Client: The target is the molybdopterin synthase sulfur carrier subunit from a Gammaproteobacteria bacterium: MIKVRYIGMLSTNLEQDEEEVEWNEALSDVAALIDTICEGRAEVWSQSLHQKNLLISVNNSMVKANQLLSDGDEVMLLPPMSGG

The starting nanobody, numbered sequentially along its chain, is: QVQLQESGGGLVQAGGSLRLSCAASGSISRSEFMGWYRQAPGKEREFVATINGFGILNYADSVKGRFTISRDNAKNTVYLQMNSLKPEDTAVYYCAVMNPARPRTLEGVLYWGQGTQVTVSS

Predicted complex (target, then binder):
């Protein structure tokens, strides 16, 4: 399993704060995981999770969307910092 | 159109386990969620757990760590393994197919099963 947590306004906009995803080799990196999560969902999912500068953590380390995933990883998705 | 057939309900003592099954007849897309709602006497029907064909799972907070949902895509069947059962889990459990845009709301349910009774005695 991969555990996914939606932090802050992501949790509010998606109306849930976490999901689990069965591990498989198609979930090769965070970008692939996000595409899988958005499949067939309401448009707010893609708008929220494909937004520019989305912040990503895997096992408490900040990473980019090309970070490789393994079974058992915990992924946190956080909204971008506004107002830079 | 989809028809849902639940099985596996019954009477069990607190701390016990049950496994529910739900077989779907008809076509279900990979993005559609199948899962379970439950309705206790005097209460509204509430979400329990869902899974879709891509393996995305959700659980209600009250069942996390005790219940496990799984899916056999070849048989269009979902299972709910219910462990460490409590009297508060007593309810009619309904299998459901859910719109992927609204997978945790009553308004998003596309098809309901007839329900199976689970009774947990203390």
């Amino acid at each position: 399993m991969i555990k996914v947590r939606y932090i802050g306004m992501l949790s509010t906009n998606l109306e849930q704060d976490e999901e689990e995803v069965e591990w498989n080799e198609a979930l090769s990196d965070v970008a692939a995981l996000i595409d899988t999560i958005c499949e067939g969902r309401a448009e707010v999912w893609s708008q929220s999770l494909h937004q520019k500068n989305l912040l990503i953590s895997v096992n408490n380390s900040m990473v980019k969307a090309n970070q490789l995933l393994s079974d058992g990883d915990e992924v946190m998705l956080l909204p971008p910092m506004s107002g830079g | 159109q989809v028809q849902l057939q639940e099985s596996g309900g019954g009477l069990v003592q607190a701390g016990g386990s049950l496994r529910l099954s739900c077989a779907a007849s008809g076509s279900i897309s990979r993005s559609e969620f199948m899962g379970w709602y439950r309705q206790a006497p005097g209460k509204e029907r509430e979400f329990v757990a869902t899974i879709n064909g891509f393996g995305i799972l959700n659980y209600a907070d009250s069942v996390k760590g005790r219940f496990t949902i799984s899916r056999d895509n070849a048989k269009n069947t979902v299972y709910l393994q219910m462990n460490s059962l409590k009297p508060e889990d007593t309810a009619v459990y309904y299998c459901a197919v859910m719109n992927p845009a609204r997978p945790r709301t009553l308004e998003g349910v596309l098809y309901w099963g007839q329900g199976t009774q689970v009774t947990v005695s203390s």

Consultant: Every structure and binding outcome here is a prediction from modeled complexes, not a measurement.

Client: What do Ile56His, Leu57Arg and Pro100Gln do to the nanobody?

Consultant: The variant ranks far worse and has no reliable pose. In the parent, CDR2's Ile56 rests against target Glu19, Val21, Thr36 and Ile37, while Leu57 meets Met1, Glu20 and Val21. CDR3's Pro100 contacts target Gly40. Polar replacements may disrupt this packing, though their effects can't be separated.

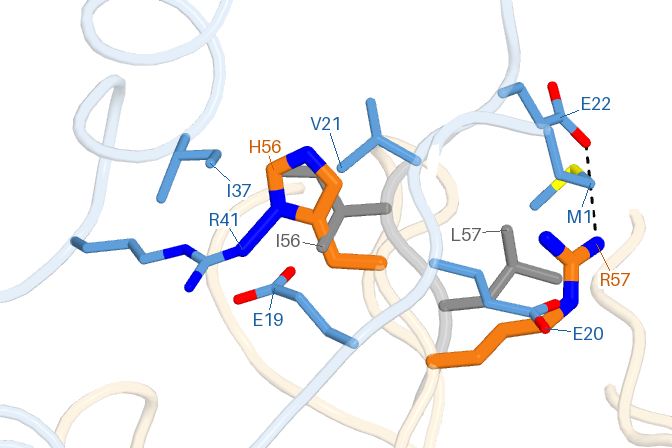
Ile56His and Leu57Arg near target Met1, Glu20, Val21 and Ile37, with old side chains gray, new ones orange and target residues blue. Dashes in these pictures mark polar contacts in a single prediction; the text counts only contacts that most of the models share.

Client: What about Phe33Glu, Ile56Leu and Asn58Asp?

Consultant: This also ranks far worse, with no dependable placement. The parent's Phe33, in CDR1, lies against target Arg41, and its Asn58 hydrogen-bonds to target Gln16 and Glu19. Aspartate beside Glu19 could cause repulsion, but the other substitutions may contribute.

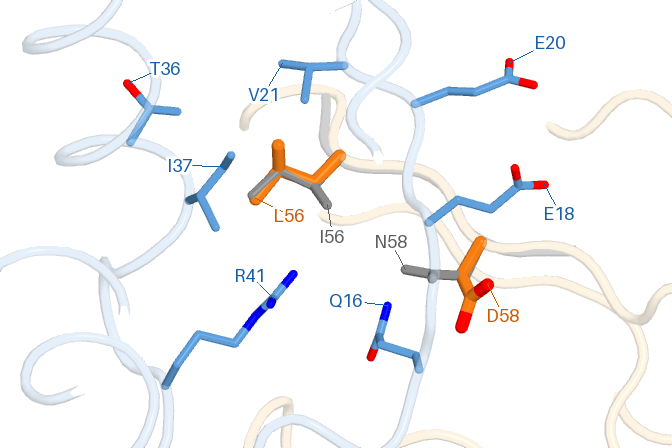
Ile56Leu and Asn58Asp, overlaid on the parent's pose, near target Gln16, Val21 and Ile37.

Client: And Gly55Val with Ile56Leu?

Consultant: The predicted effect is strongly negative, and the pose is uncertain. Binder Gly55 makes a backbone-to-backbone hydrogen bond with target Glu22. Valine may not tolerate the backbone shape glycine adopts, or leucine may fit poorly next door.

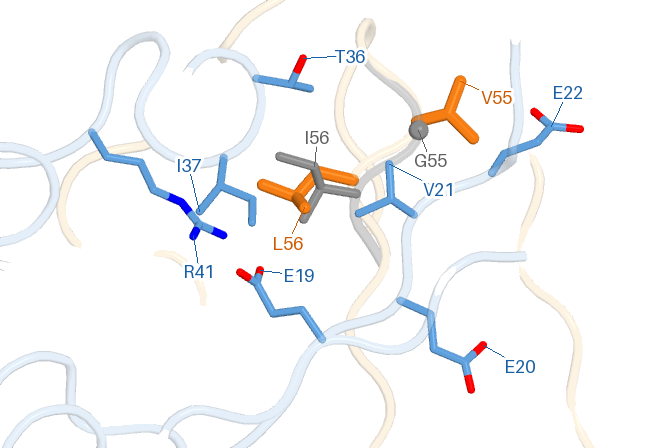
Gly55Val and Ile56Leu near target Val21, Glu22 and Ile37.

Client: How do Phe33Tyr, Gly55Pro and Arg104Lys fare?

Consultant: They rank far worse, without a trustworthy pose. Proline is my suspect, since it restricts the backbone and lacks an amide hydrogen where the binder pairs with target Glu22. However, the ring against target Arg41 also changes, as does CDR3's Arg104, which only grazes target Gln16.

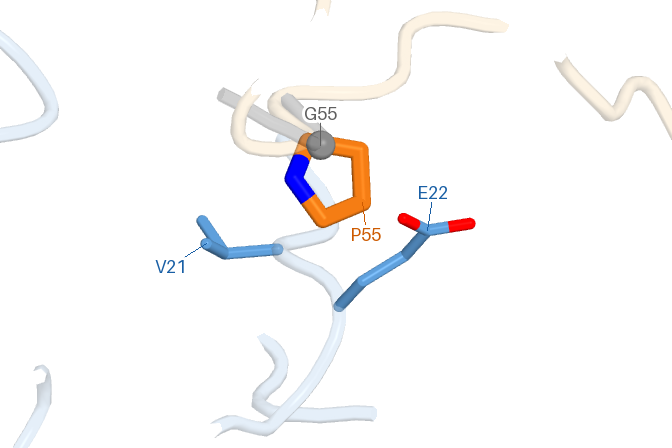
Gly55Pro, overlaid on the parent's pose, beside target Val21 and Glu22.

Client: What happens with Phe54Tyr, Leu57Phe and Tyr59Trp?

Consultant: This variant ranks better and becomes the parent. In CDR2, Tyr54 keeps target Glu39 but loses Thr36. Phe57 trades target Val21 for Glu22 and retains the backbone bond to Glu20, which Trp59 brushes as tyrosine did. Binder Ser31 gains target Gly40, while binder Pro100 loses it and Ile56 loses target Val21. Binder Asp61 and Lys64 also approach like charges, target Glu18 and Lys3. These mixed shifts don't clearly explain the gain.

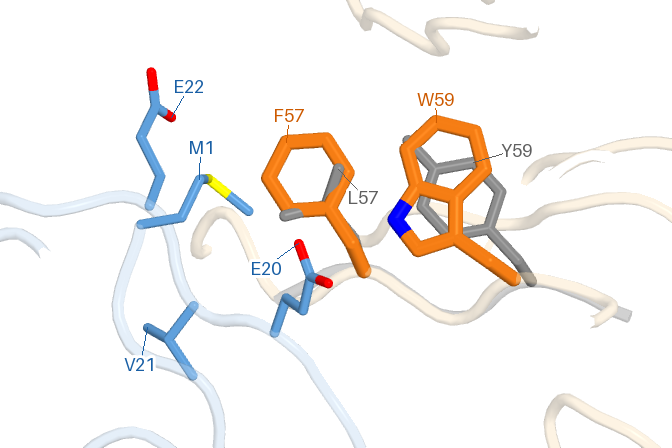
Leu57Phe and Tyr59Trp near target Met1, Glu20, Val21 and Glu22.

Client: And going back with Phe57Leu?

Consultant: The predicted effect is positive, so this is the new parent, retaining Tyr54 and Trp59. Leucine meets the same target residues, Met1, Glu20 and Glu22, and keeps the backbone bond. Contacts don't explain the difference, but the previous gain apparently didn't need phenylalanine.

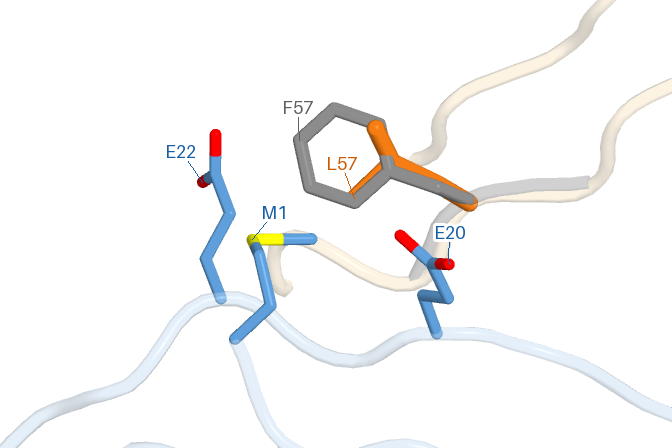
Phe57Leu beside target Met1, Glu20 and Glu22.

Client: What does Ile56Val do?

Consultant: It is expected to make a weaker binder. Isoleucine reaches both Glu19 on a target strand and Ile37 on a target helix. Valine, one carbon shorter, keeps only Glu19, suggesting that the hydrophobic reach to Ile37 matters.

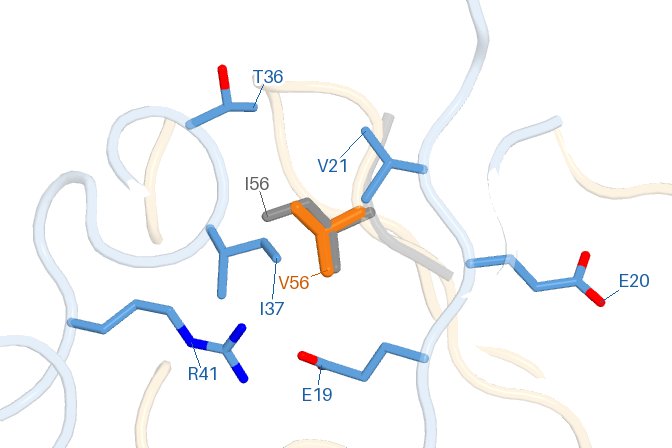
Ile56Val near target Glu19, Val21 and Ile37.

Client: What about Pro103Val, in CDR3?

Consultant: That ranks worse. Proline lightly touches target Gln16, Glu19 and Arg41, whereas valine makes no lasting contact. Binder Arg102 loses its salt bridge to target Glu15, although binder Ile56 and Pro100 regain target Thr36 and Gly40. Proline may be holding the loop in a useful shape.

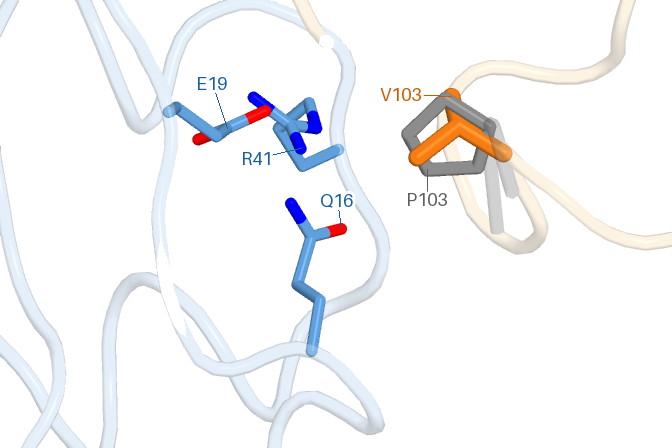
Pro103Val near target Gln16, Glu19 and Arg41.

Client: And Tyr54Glu with Arg104Phe?

Consultant: The pair ranks far worse, and no pose is convincing. The parent's Tyr54 lies against target Glu39, and its Arg104 against target Gln16. Adding an acid beside Glu39 and removing a positive charge could both be costly on this acidic surface.

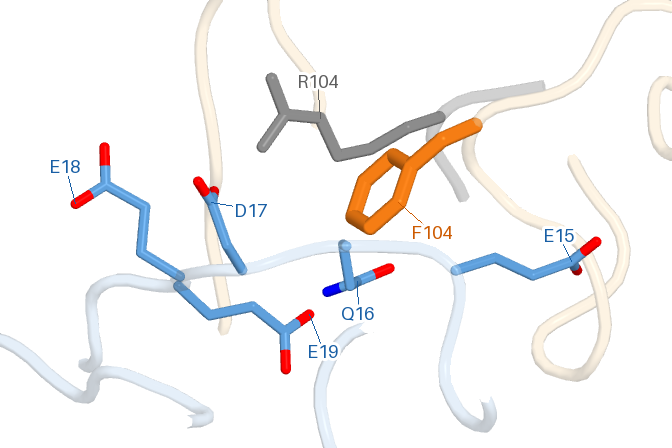
Arg104Phe, overlaid on the parent's pose, near target Glu15, Gln16 and Glu18.

Client: How about Met98Gly and Ala101Asn, both in CDR3?

Consultant: A stronger binder is expected, and both substitutions carry forward. Ala101 contacts target Ala42 and hydrogen-bonds to Trp45 through its backbone. Asn101 touches target Arg41 and Ala42, and bonds to both Trp45 and Ala42's backbone. Target Gln16 gains contact with binder Pro103 but loses its Asn58 bond and Arg104 contact, and binder Pro100 stops resting against target Arg41. Asparagine's added bonding plausibly helps. Neither residue at 98 steadily touches the target, but glycine could contribute by reshaping the loop.

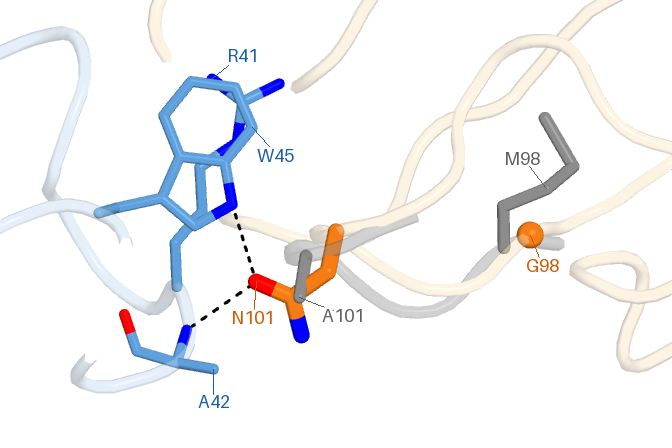
Met98Gly and Ala101Asn with target Arg41, Ala42 and Trp45.

Client: What does Arg102His change?

Consultant: The ranking is about the same, so the parent stays. Arginine's salt bridge to target Glu15 gives way to a glancing histidine contact. That bridge seems dispensable, so its loss probably doesn't explain the Pro103Val result.

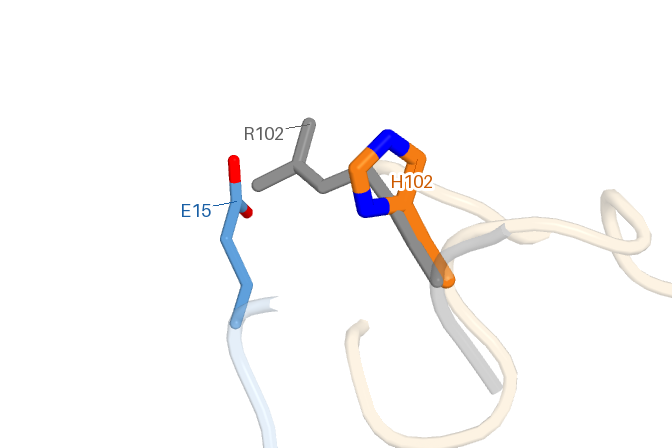
Arg102His beside target Glu15.

Client: And Trp59Tyr with Asn101Asp?

Consultant: The predicted effect is roughly neutral, and neither is kept. Both rings at 59 now rest against target Glu20. Asp101 preserves asparagine's contacts with target Arg41, Ala42 and Trp45 and adds a backbone bond to Gln16, while binder Lys64 moves away from target Lys3. Both swaps look tolerated, unless their effects cancel.

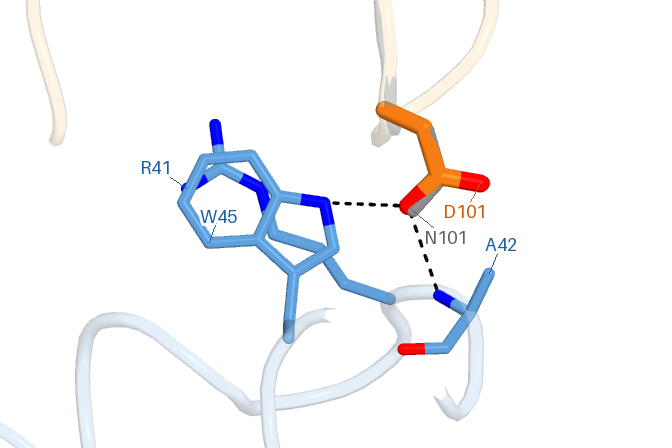
Asn101Asp near target Arg41, Ala42 and Trp45.

Client: What about Asn58Asp, Arg102Glu and Pro103Leu?

Consultant: A much weaker binder is predicted, with no reliable pose. In the parent, these positions respectively bond to target Glu19, form a salt bridge with Glu15 and touch Gln16. The variant would set two acids against glutamates while removing the proline, and any of these could hurt.

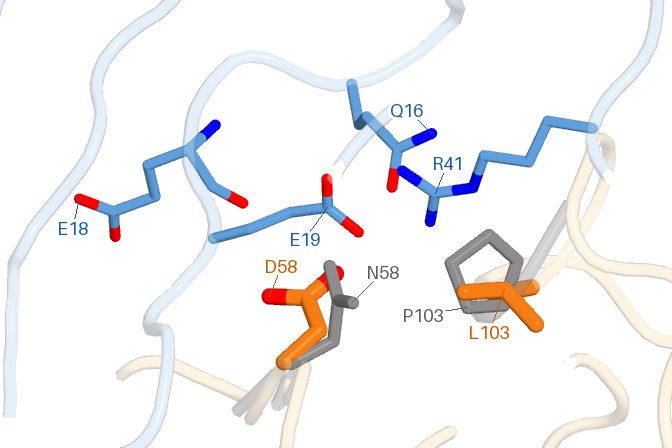
Asn58Asp and Pro103Leu, overlaid on the parent's pose, near target Gln16, Glu19 and Arg41.

Client: How do Ile51His and Asn101Met compare?

Consultant: They rank far worse. In CDR2, His51 hydrogen-bonds to target Glu22, which isoleucine only skims. But Met101 keeps just the target Ala42 contact, losing both hydrogen bonds. Target Arg41 also loses its contacts with binder residues 33 and 101 and its bond to Pro100's backbone. Those losses probably outweigh the new bond, though histidine may carry its own cost.

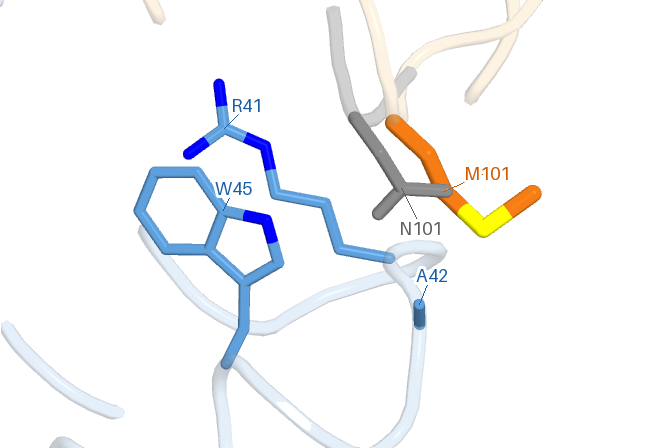
Asn101Met near target Arg41, Ala42 and Trp45.

Client: And Ser31Asn, Gly55Ala and Leu57Tyr?

Consultant: The predicted effect is strongly negative. Asn31 adds a hydrogen bond to target Gly40's backbone, Ala55 adds contact with target Glu22, and Tyr57 swaps packing against Glu22 for a hydrogen bond. The backbone pairing survives, though binder Trp59 loses target Glu20. The contacts hardly explain so large a drop. Strain at 55 or bulk at 57 might.

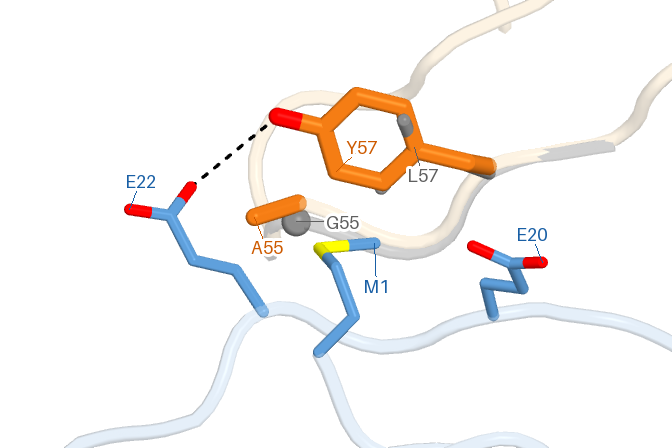
Gly55Ala and Leu57Tyr near target Met1, Glu20 and Glu22.

Client: What about Tyr54Phe, Ile56Val and Asn101Ala?

Consultant: That ranks far worse. Phe54 still meets target Glu39, but Val56 again misses Ile37, and Ala101 only grazes Ala42 and Trp45. Target Gln16 exchanges its contact with binder Pro103 for a bond to Asn58, and binder Pro100 rests against target Arg41 again. Valine is already unfavorable alone, and the lost bonds at 101 likely add to that.

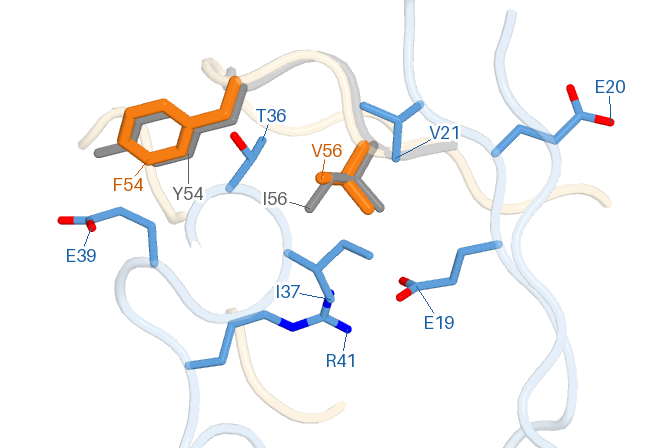
Tyr54Phe and Ile56Val near target Glu19, Ile37 and Glu39.

Client: And Ile56Asn with Asn58His?

Consultant: This is expected to bind much more weakly, and its placement is unresolved. Both parent residues contact target Glu19, Asn58 through a hydrogen bond, and Ile56 also reaches target Ile37. Asparagine is probably too short and polar for that role, and histidine may not reproduce the bond.

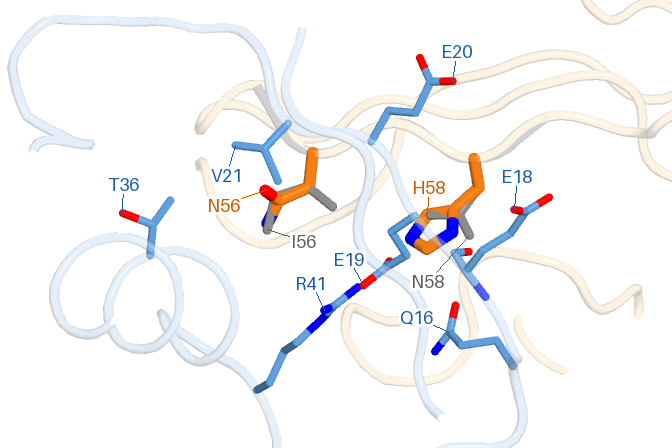
Ile56Asn and Asn58His, overlaid on the parent's pose, near target Gln16, Glu19 and Val21.

Client: What does Asn58Met do alone?

Consultant: It ranks far worse. Methionine lies against target Gln16 and Glu19 but cannot replace asparagine's hydrogen bond to Glu19. Binder Trp59 and Pro103 also lose target Glu20 and Gln16, respectively. This single substitution suggests that a compact hydrogen-bond donor is important here.

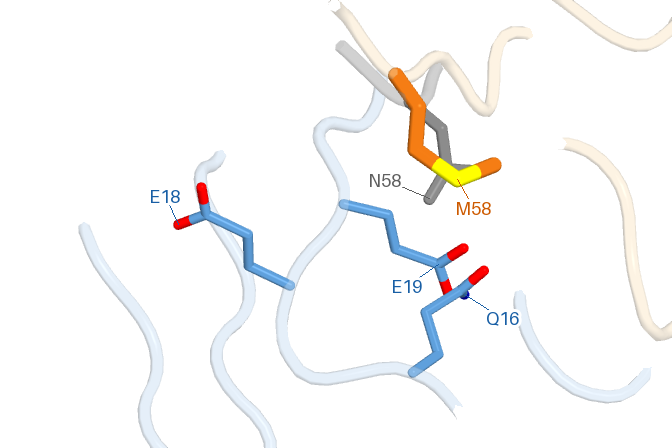
Asn58Met near target Gln16, Glu18 and Glu19.

Client: How about Tyr54Leu and Pro103Lys?

Consultant: The predicted effect is strongly negative. Leu54 keeps the contact with target Glu39, and Lys103 exchanges proline's contact with target Gln16 for a salt bridge to Asp17. That bridge apparently can't offset losing the aromatic ring, the proline's rigidity, or both.

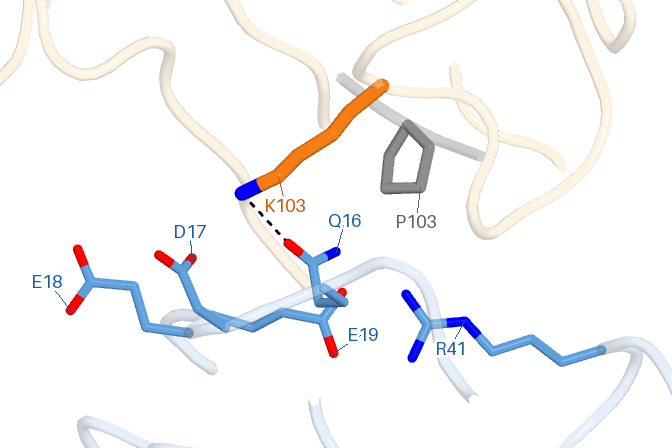
Pro103Lys near target Gln16, Asp17 and Glu19.

Client: Which design comes out best overall?

Consultant: The one carrying Phe54Tyr, Tyr59Trp, Met98Gly and Ala101Asn ranks far better than the start and has a confidently predicted interface: QVQLQESGGGLVQAGGSLRLSCAASGSISRSEFMGWYRQAPGKEREFVATINGYGILNWADSVKGRFTISRDNAKNTVYLQMNSLKPEDTAVYYCAVGNPNRPRTLEGVLYWGQGTQVTVSS

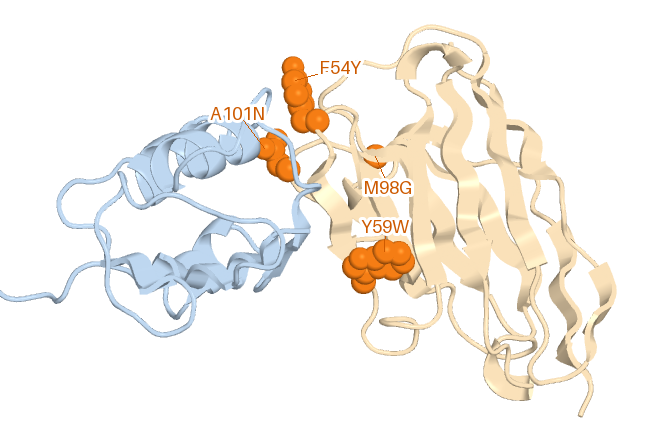
The final complex, with the target pale blue, the binder pale orange and side chains that differ from the start as orange spheres.

Client: So what does this target want from a binder?

Consultant: The predictions favor a CDR2 whose backbone pairs with target Glu20 and Glu22 through binder Leu57 and Gly55, with leucine preferred to phenylalanine. They favor Ile56 for reaching target Ile37 and Asn58 for bonding to target Glu19. Glycine at 55 and aromatic rings at 33, 54 and 59 seem worth keeping, although those positions only change alongside others.

In CDR3, they favor proline at 103 and a short polar residue at 101, asparagine or perhaps aspartate, bonding to target Ala42 and Trp45. Gly98 accompanies that gain, with its own contribution unknown. Position 102 accepts histidine as well as arginine.

They argue against shortening Ile56 or making position 58 hydrophobic and, less directly, against polar residues at 56 or acids facing the target's glutamates. A new hydrogen bond or salt bridge is no guarantee of better predicted binding, as several variants gain one and still rank far worse.